Researcher: A phenylalanine near the C-terminus of the target, the Streptomyces sporulation and cell division protein SsgA, sits among the side chains of a 63-residue minibinder.

The target sequence is: MANAESGHQSPQPGPGTPAPKHVDIMTTCIDHMVDMELVSLPGELIVVPTHLLYRAQDPLAVQLLFHDSIQGLIPWVFARDLLAAGTQAPSGTGDVRIWPNGTGTEAVLHLLLSSPHGSAHLTTSLSEIEQWLRSTYQLVPTAEETQALDLETHLTRFLNGTP

The starting binder is: RSLSFFFRGWRVDLELEEEDGRPVLRVRGRDPQGRERADTVVIPPDEPALRRIRREIMRMTEQ

Backbone model:
């Protein structure tokens, strides 16, 4: 908590972010771990292990779960197409800003996450994020996003017995 | 009860029935070429029905 006000803090929960759910077996969910680095003072290396989660029932969103040594899992949920755009060019104007830097195998992706409790700046491998995103688009292509949302609506109504 | 809808170009038909006092889900699909697939699922008491049904539909309609 003391680091939250200095500009060198771990990610904080975003506005309206729900608590993480237990991840399903793989037919409808993609879970991948990456290491992210917290941008801090020179000479400091702070690694934040992070789950990248995508669920077919929420096809427009991605979820990042940051492992903080003090606070536990810190969830962030934002648009998949924002992350995808951020791999190509600086993207986002609000709580989530994403941009790429560099070329080749050493290229990095930057994430700047802002909440009422503070902000955090993280970097990670661009290629790992791109590979993970490709797998999410293989599960639910852009053209199928509306269908996946409609499926959830249909099944919820069916199970609730609503005519 | 029953429900029919389209998903991934498949016509999907769901029927919830009771067999020996247990809920049984019947899932049928017809793909765009007219090929049919059917599956019967007994929903385990420890698994949410929504999750199980979604998984079966995604699996049945997988390319």

How do they meet?

Modeller: The structures and binding outcomes here are all computed, with no measurement behind them. That residue is target Phe158, surrounded by binder Arg1, Leu3, Leu14, Leu16, Leu25 and Ile53. The binder's strands and helix also cover target Leu151, Leu155 and Leu159, while its loop residue Arg8 pairs with target Glu144. Each step starts from the best design so far, the incumbent.

Researcher: Would serine in place of binder Arg51 bind better or worse?

Modeller: Better, by prediction, and it is carried forward. This helix position loses its salt bridge to target Asp24, and serine makes no lasting contact. The bridge seems dispensable, though the contacts don't explain the gain.

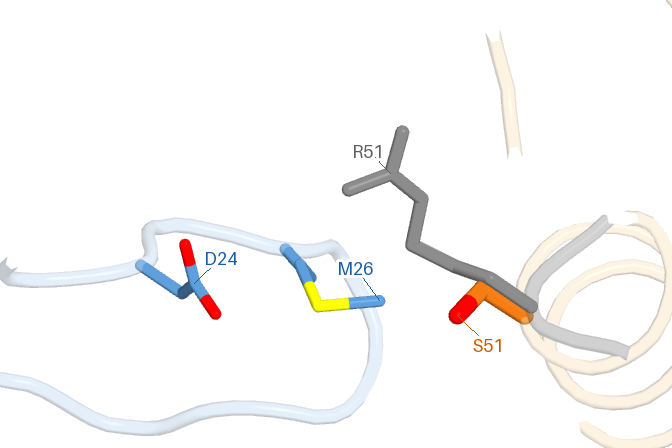
Serine (orange) in place of Arg51 (gray), with target Asp24 and Met26 (blue). Only one of the repeated predictions is pictured each time, with dashes for its possible hydrogen bonds; the text goes by what most predictions agree on, which may be fewer bonds.

Researcher: Is binding enhanced by valine in place of Ile57 and phenylalanine in place of Met58?

Modeller: Yes, predicted binding is greatly enhanced, and both helix replacements stay. Val57 keeps target Leu151 but gives up Leu155. Phe58 retains methionine's contacts with target Thr28, Ala56 and Leu139, adding Val140 and Leu151. The rigid ring may fill this largely nonpolar pocket better, but neither replacement can be credited alone.

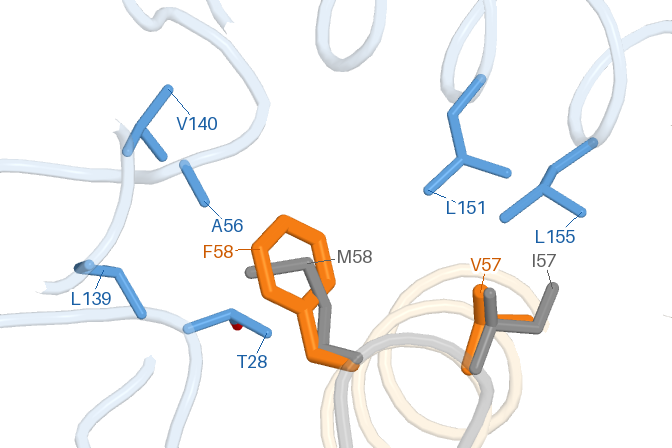
Valine and phenylalanine in place of Ile57 and Met58, with target Thr28, Ala56, Leu139, Val140, Leu151 and Leu155.

Researcher: Suppose tyrosine goes in place of Leu3. Is that an upgrade?

Modeller: No, a predicted downgrade, so leucine stays. On the first strand, tyrosine still lies against target His154 and Phe158, adds a hydrogen bond to His154 and reaches Arg157. These added contacts leave the decline unexplained.

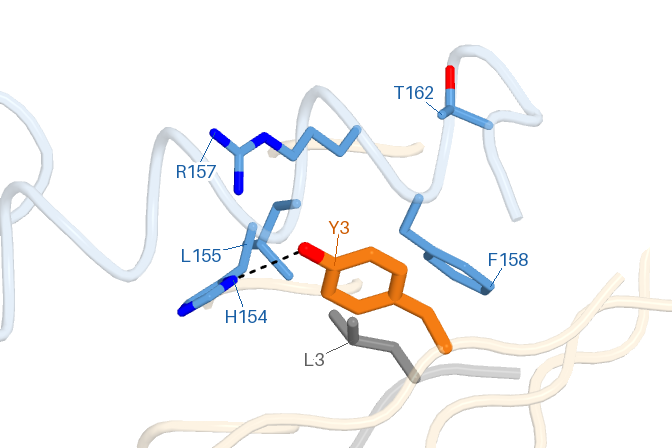
Tyrosine in place of Leu3, with target His154, Arg157 and Phe158.

Researcher: Would arginine in place of Ala49 bind better or worse than the incumbent?

Modeller: Neither; it is modelled about the same and isn't kept. Both side chains touch target Leu159 from the helix, and the longer one finds no new partner.

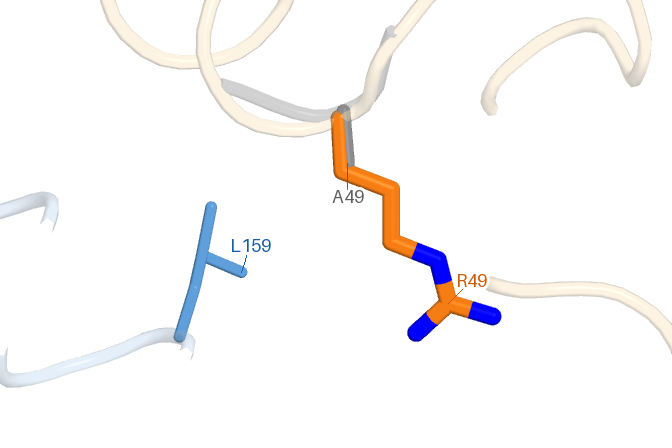
Arginine in place of Ala49 beside target Leu159, with the old binder laid onto the new pose.

Researcher: Do lysine in place of Arg1 and serine in place of Ala49 enhance binding?

Modeller: No, predicted binding is essentially unaltered. Lysine preserves arginine's hydrogen bonds to the backbone of target Phe158 and Leu159, and serine still meets Leu159. Binder Arg55 loses touch with target Met26. The incumbent stands.

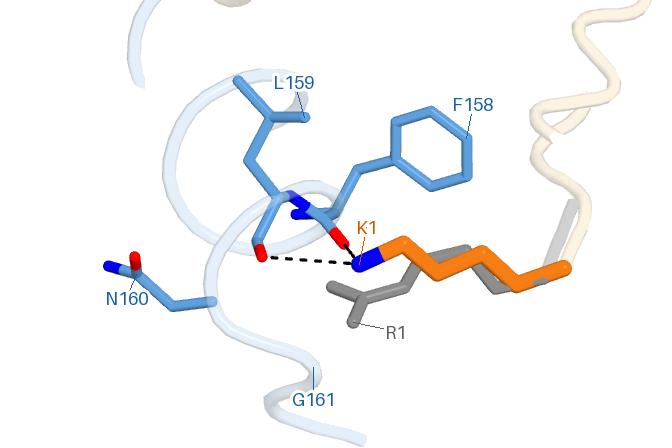
Lysine in place of Arg1, with target Phe158 and Leu159.

Researcher: Would glutamate in place of Ala49 be an upgrade?

Modeller: More of a wash, as computed, so alanine remains. Glutamate also touches target Leu159, which binder Arg1 now leans on too. Position 49 appears indifferent to the sign of the charge.

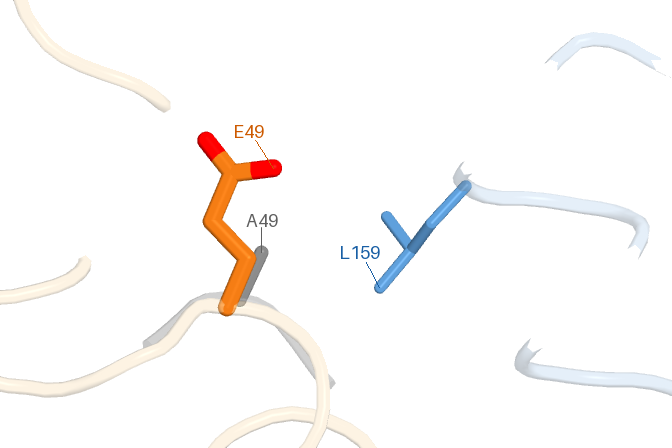
Glutamate in place of Ala49, with target Leu159.

Researcher: Would tyrosine in place of Val57 bind better or worse?

Modeller: Far worse in the prediction, and it is dropped. Valine rests against target Leu151, whereas the variant cannot be placed reliably on the target. A bulky, polar-tipped ring probably doesn't fit there, but that is an inference.

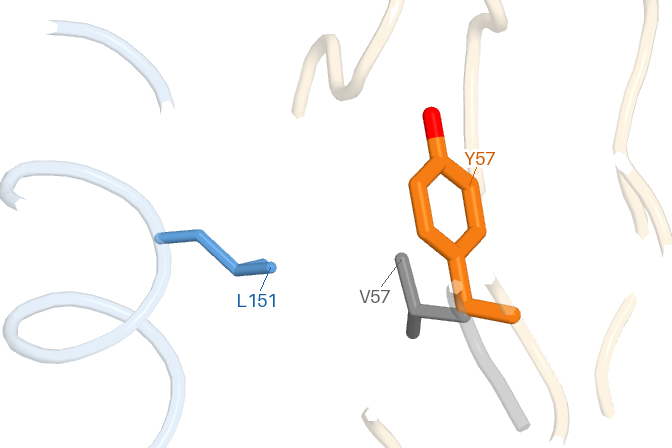
Tyrosine in place of Val57 near target Leu151, with the variant laid onto the earlier design's pose.

Researcher: Is binding enhanced by serine in place of Arg1 and tyrosine in place of Leu16?

Modeller: No, it is expected to be about level, and neither is kept. Serine still touches target Phe158 but loses the backbone hydrogen bonds. Tyrosine, on the second strand, keeps Phe158 and adds target Leu159. The effects may cancel, or both may be small.

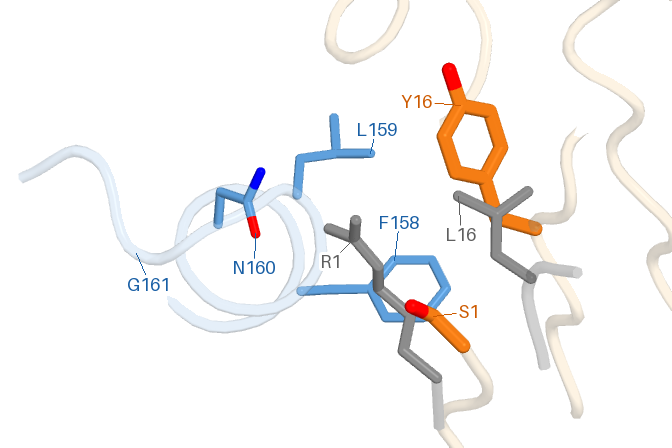
Serine and tyrosine in place of Arg1 and Leu16, with target Phe158 and Leu159.

Researcher: Suppose arginines go in place of Leu3 and Leu50, with isoleucine in place of Val27. An upgrade?

Modeller: A predicted wash, leaving the incumbent unchanged. On the helix, Arg50 keeps target Leu155 and Leu159 while adding a salt bridge to Glu152 and hydrogen bonds to its backbone and to Thr156. Arg3 keeps target His154 and Phe158 but approaches the similarly charged Arg157. Position 27, on the third strand, has no regular partner either way. Repulsion might offset the new bonds.

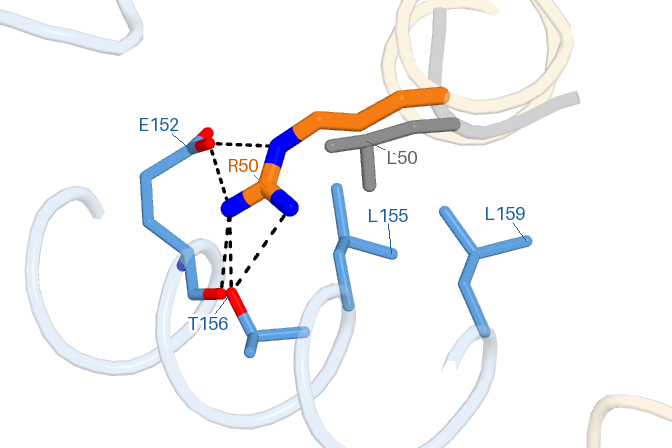
Arginine in place of Leu50, with target Glu152, Leu155, Thr156 and Leu159.

Researcher: Would valine in place of Arg1 and leucine in place of Ala49 bind better or worse?

Modeller: Worse, as modelled, so both are discarded. Valine touches target Phe158 and Thr162 without arginine's hydrogen bonds, and leucine stays against target Leu159. The serine variant also lost those bonds yet held level, so their loss may not be the whole explanation.

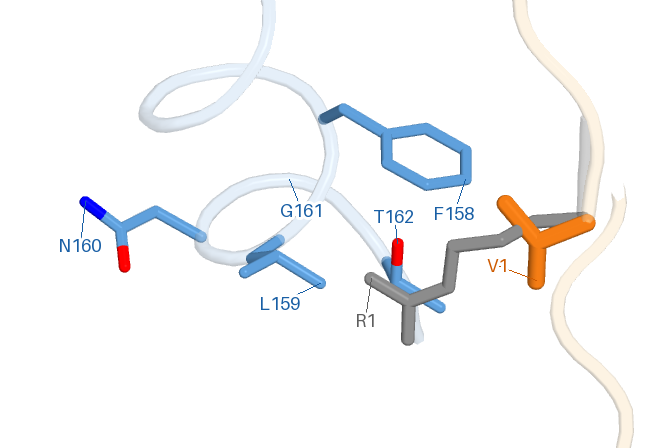
Valine in place of Arg1, with target Phe158, Leu159 and Thr162.

Researcher: Do methionine in place of Arg8 and threonine in place of Leu50 enhance binding?

Modeller: No, predicted binding is greatly diminished, and the incumbent stays. Arg8's salt bridge to target Glu144 and hydrogen bonds to Leu139 and Gln147 disappear. The binder shifts, bringing Met8 to target Asp58, Leu60 and Ala61, and taking binder Phe7 off target Gln147 and Leu151. Thr50 bonds to target Glu152 but loses Leu159. Arg8 may anchor the pose, though this pair doesn't isolate it.

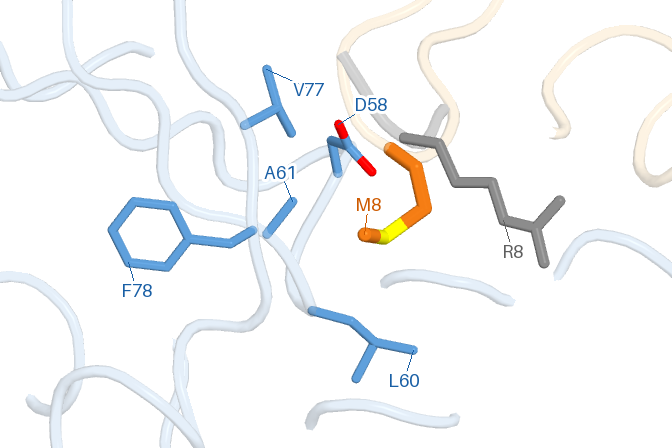
Methionine in place of Arg8 near target Asp58, Leu60 and Ala61, with the old binder laid onto the new pose.

Researcher: Would leucine in place of Glu15 be an upgrade?

Modeller: No, it computes as a wash and isn't adopted. Neither side chain at this second-strand position engages the target consistently, so a nonpolar one presumably has nothing to cover.

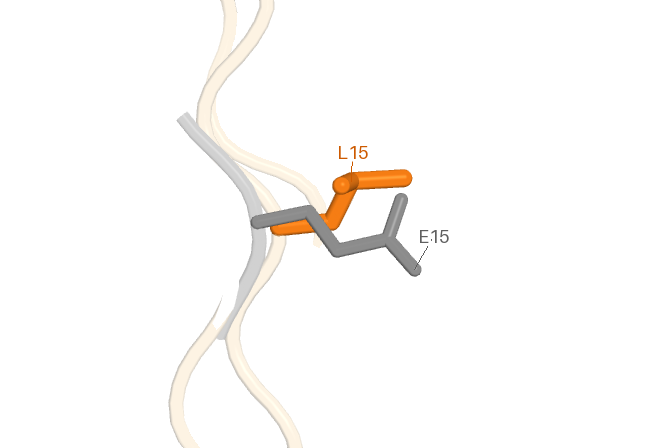
Leucine in place of Glu15, with no target residue close enough to draw.

Researcher: Better or worse with isoleucine in place of Glu15 and lysine in place of Arg55?

Modeller: Neither; predicted binding is similar, and the incumbent holds. Position 15 remains off the interface. On the helix, lysine trades arginine's contact with target Met26 for a graze of Thr28.

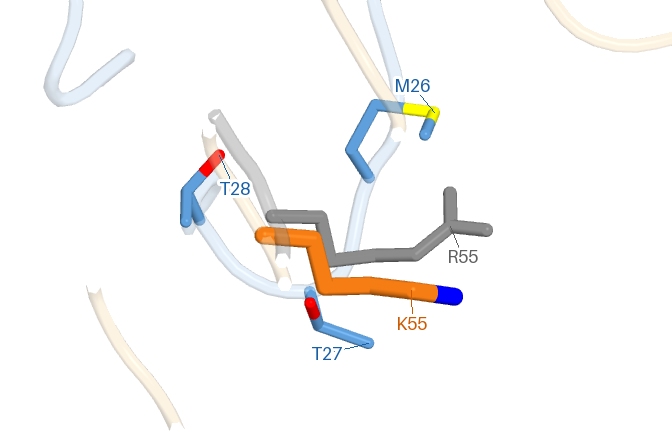
Lysine in place of Arg55, with target Met26, Thr27 and Thr28.

Researcher: Is binding enhanced by lysine in place of Arg55 alone?

Modeller: No, it is essentially unaltered in the model, so arginine remains. Here lysine retains target Met26, suggesting that either long, positive side chain serves.

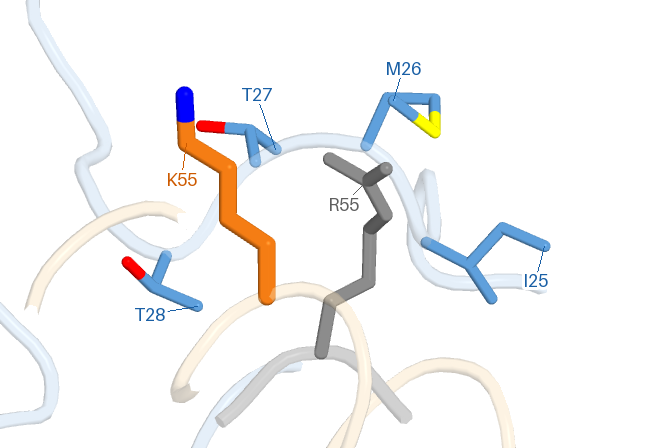
Lysine in place of Arg55, with target Ile25 through Thr28.

Researcher: Suppose histidine goes in place of Ser2. Is that an upgrade?

Modeller: The prediction is a wash, and serine stays. Both only brush target Phe158 from the first strand, so the ring apparently adds little.

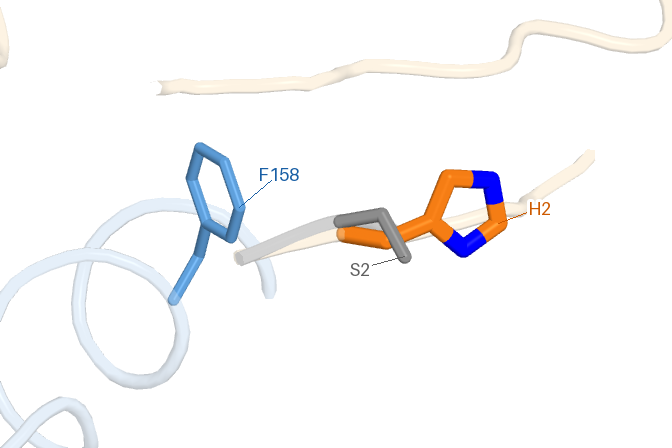
Histidine in place of Ser2, with target Phe158.

Researcher: Would arginines in place of Leu3 and Leu50, with aspartate in place of Phe6, bind better or worse?

Modeller: Better, by prediction, and all three are carried forward. Arg50 again bonds to target Glu152 and Thr156 while covering Leu155 and Leu159. Arg3, still near target Arg157, now hydrogen-bonds to His154. Position 6, on the first strand, has no lasting contact before or after. These arginines were level alongside Ile27, so aspartate may help indirectly, perhaps by balancing charge, but it is never tested alone.

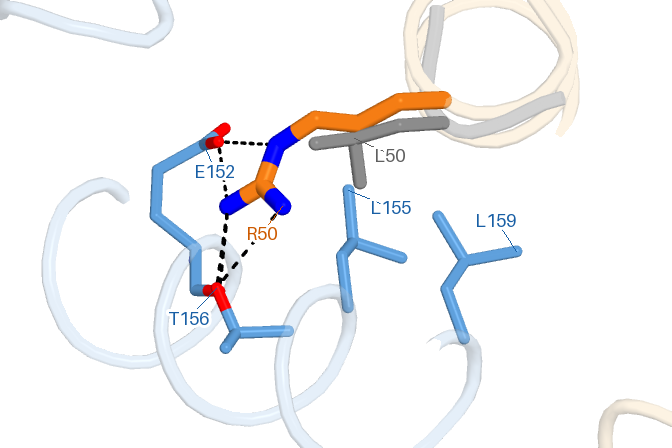
Arginine in place of Leu50, with target Glu152, Leu155, Thr156 and Leu159.

Researcher: Do serine in place of Asp31 and glutamate in place of Ala49 enhance binding?

Modeller: No, expected binding hardly changes, and neither is kept. Position 31, on the third strand, has no settled target partner, and either residue at 49 now only skims target Leu159.

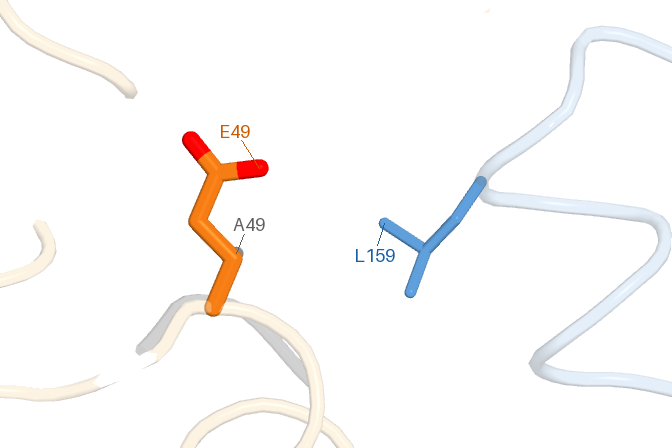
Glutamate in place of Ala49, with target Leu159.

Researcher: Would alanine in place of Glu62 be an upgrade?

Modeller: No, a computed wash, so glutamate stays. Neither residue in this terminal loop holds on to the target, leaving little to gain or lose.

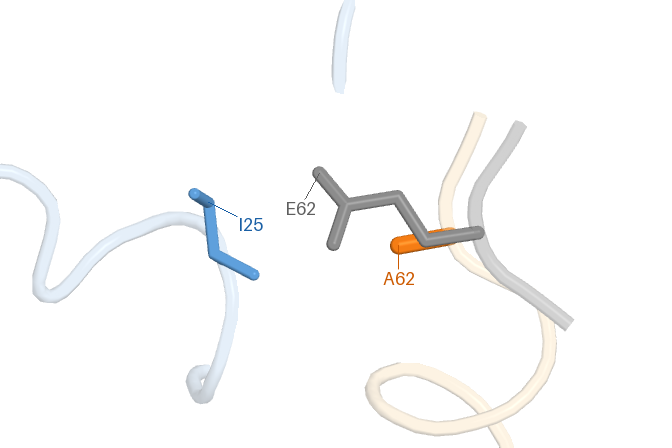
Alanine in place of Glu62, with target Ile25.

Researcher: Which design is best overall?

Modeller: The incumbent carrying Arg3, Asp6, Arg50, Ser51, Val57 and Phe58. It is predicted to bind far better than the start, with a confidently modelled interface.

Its sequence is: RSRSFDFRGWRVDLELEEEDGRPVLRVRGRDPQGRERADTVVIPPDEPARSRIRREVFRMTEQ

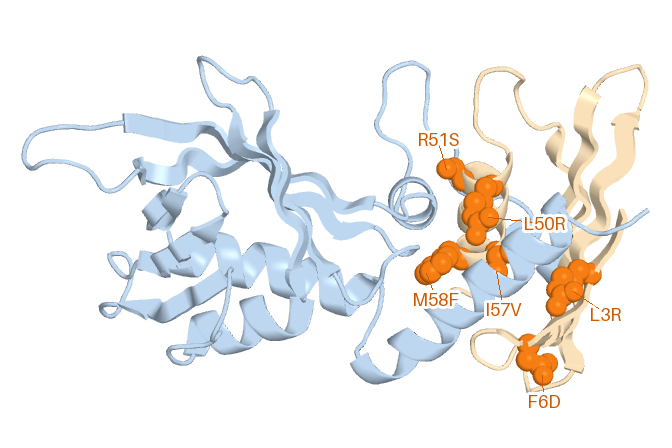
The final complex, with the target pale blue, the binder pale orange and the side chains that differ from the start as orange spheres.

Researcher: What does this target want from a binder?

Modeller: The predictions favor nonpolar cover for its helical face: binder Leu14, Leu16, Leu25 and Ile53 around target Phe158, and binder Phe5 and Phe7 against target Leu151. The largest gain pairs a compact valine at binder position 57 with phenylalanine at 58, reaching target Leu139, Val140 and Leu151.

Around that core, they favor keeping binder Arg8 opposite target Glu144, and combining Asp6 with arginines at 3 and 50, which bond to target His154, Glu152 and Thr156. Serine is preferred to arginine at binder position 51, while 2, 15, 31, 49, 55 and 62 show little to gain.

They disfavor tyrosine at 3 or 57, Val1 with Leu49, and Met8 with Thr50. An extra hydrogen bond or salt bridge does not by itself promise better predicted binding.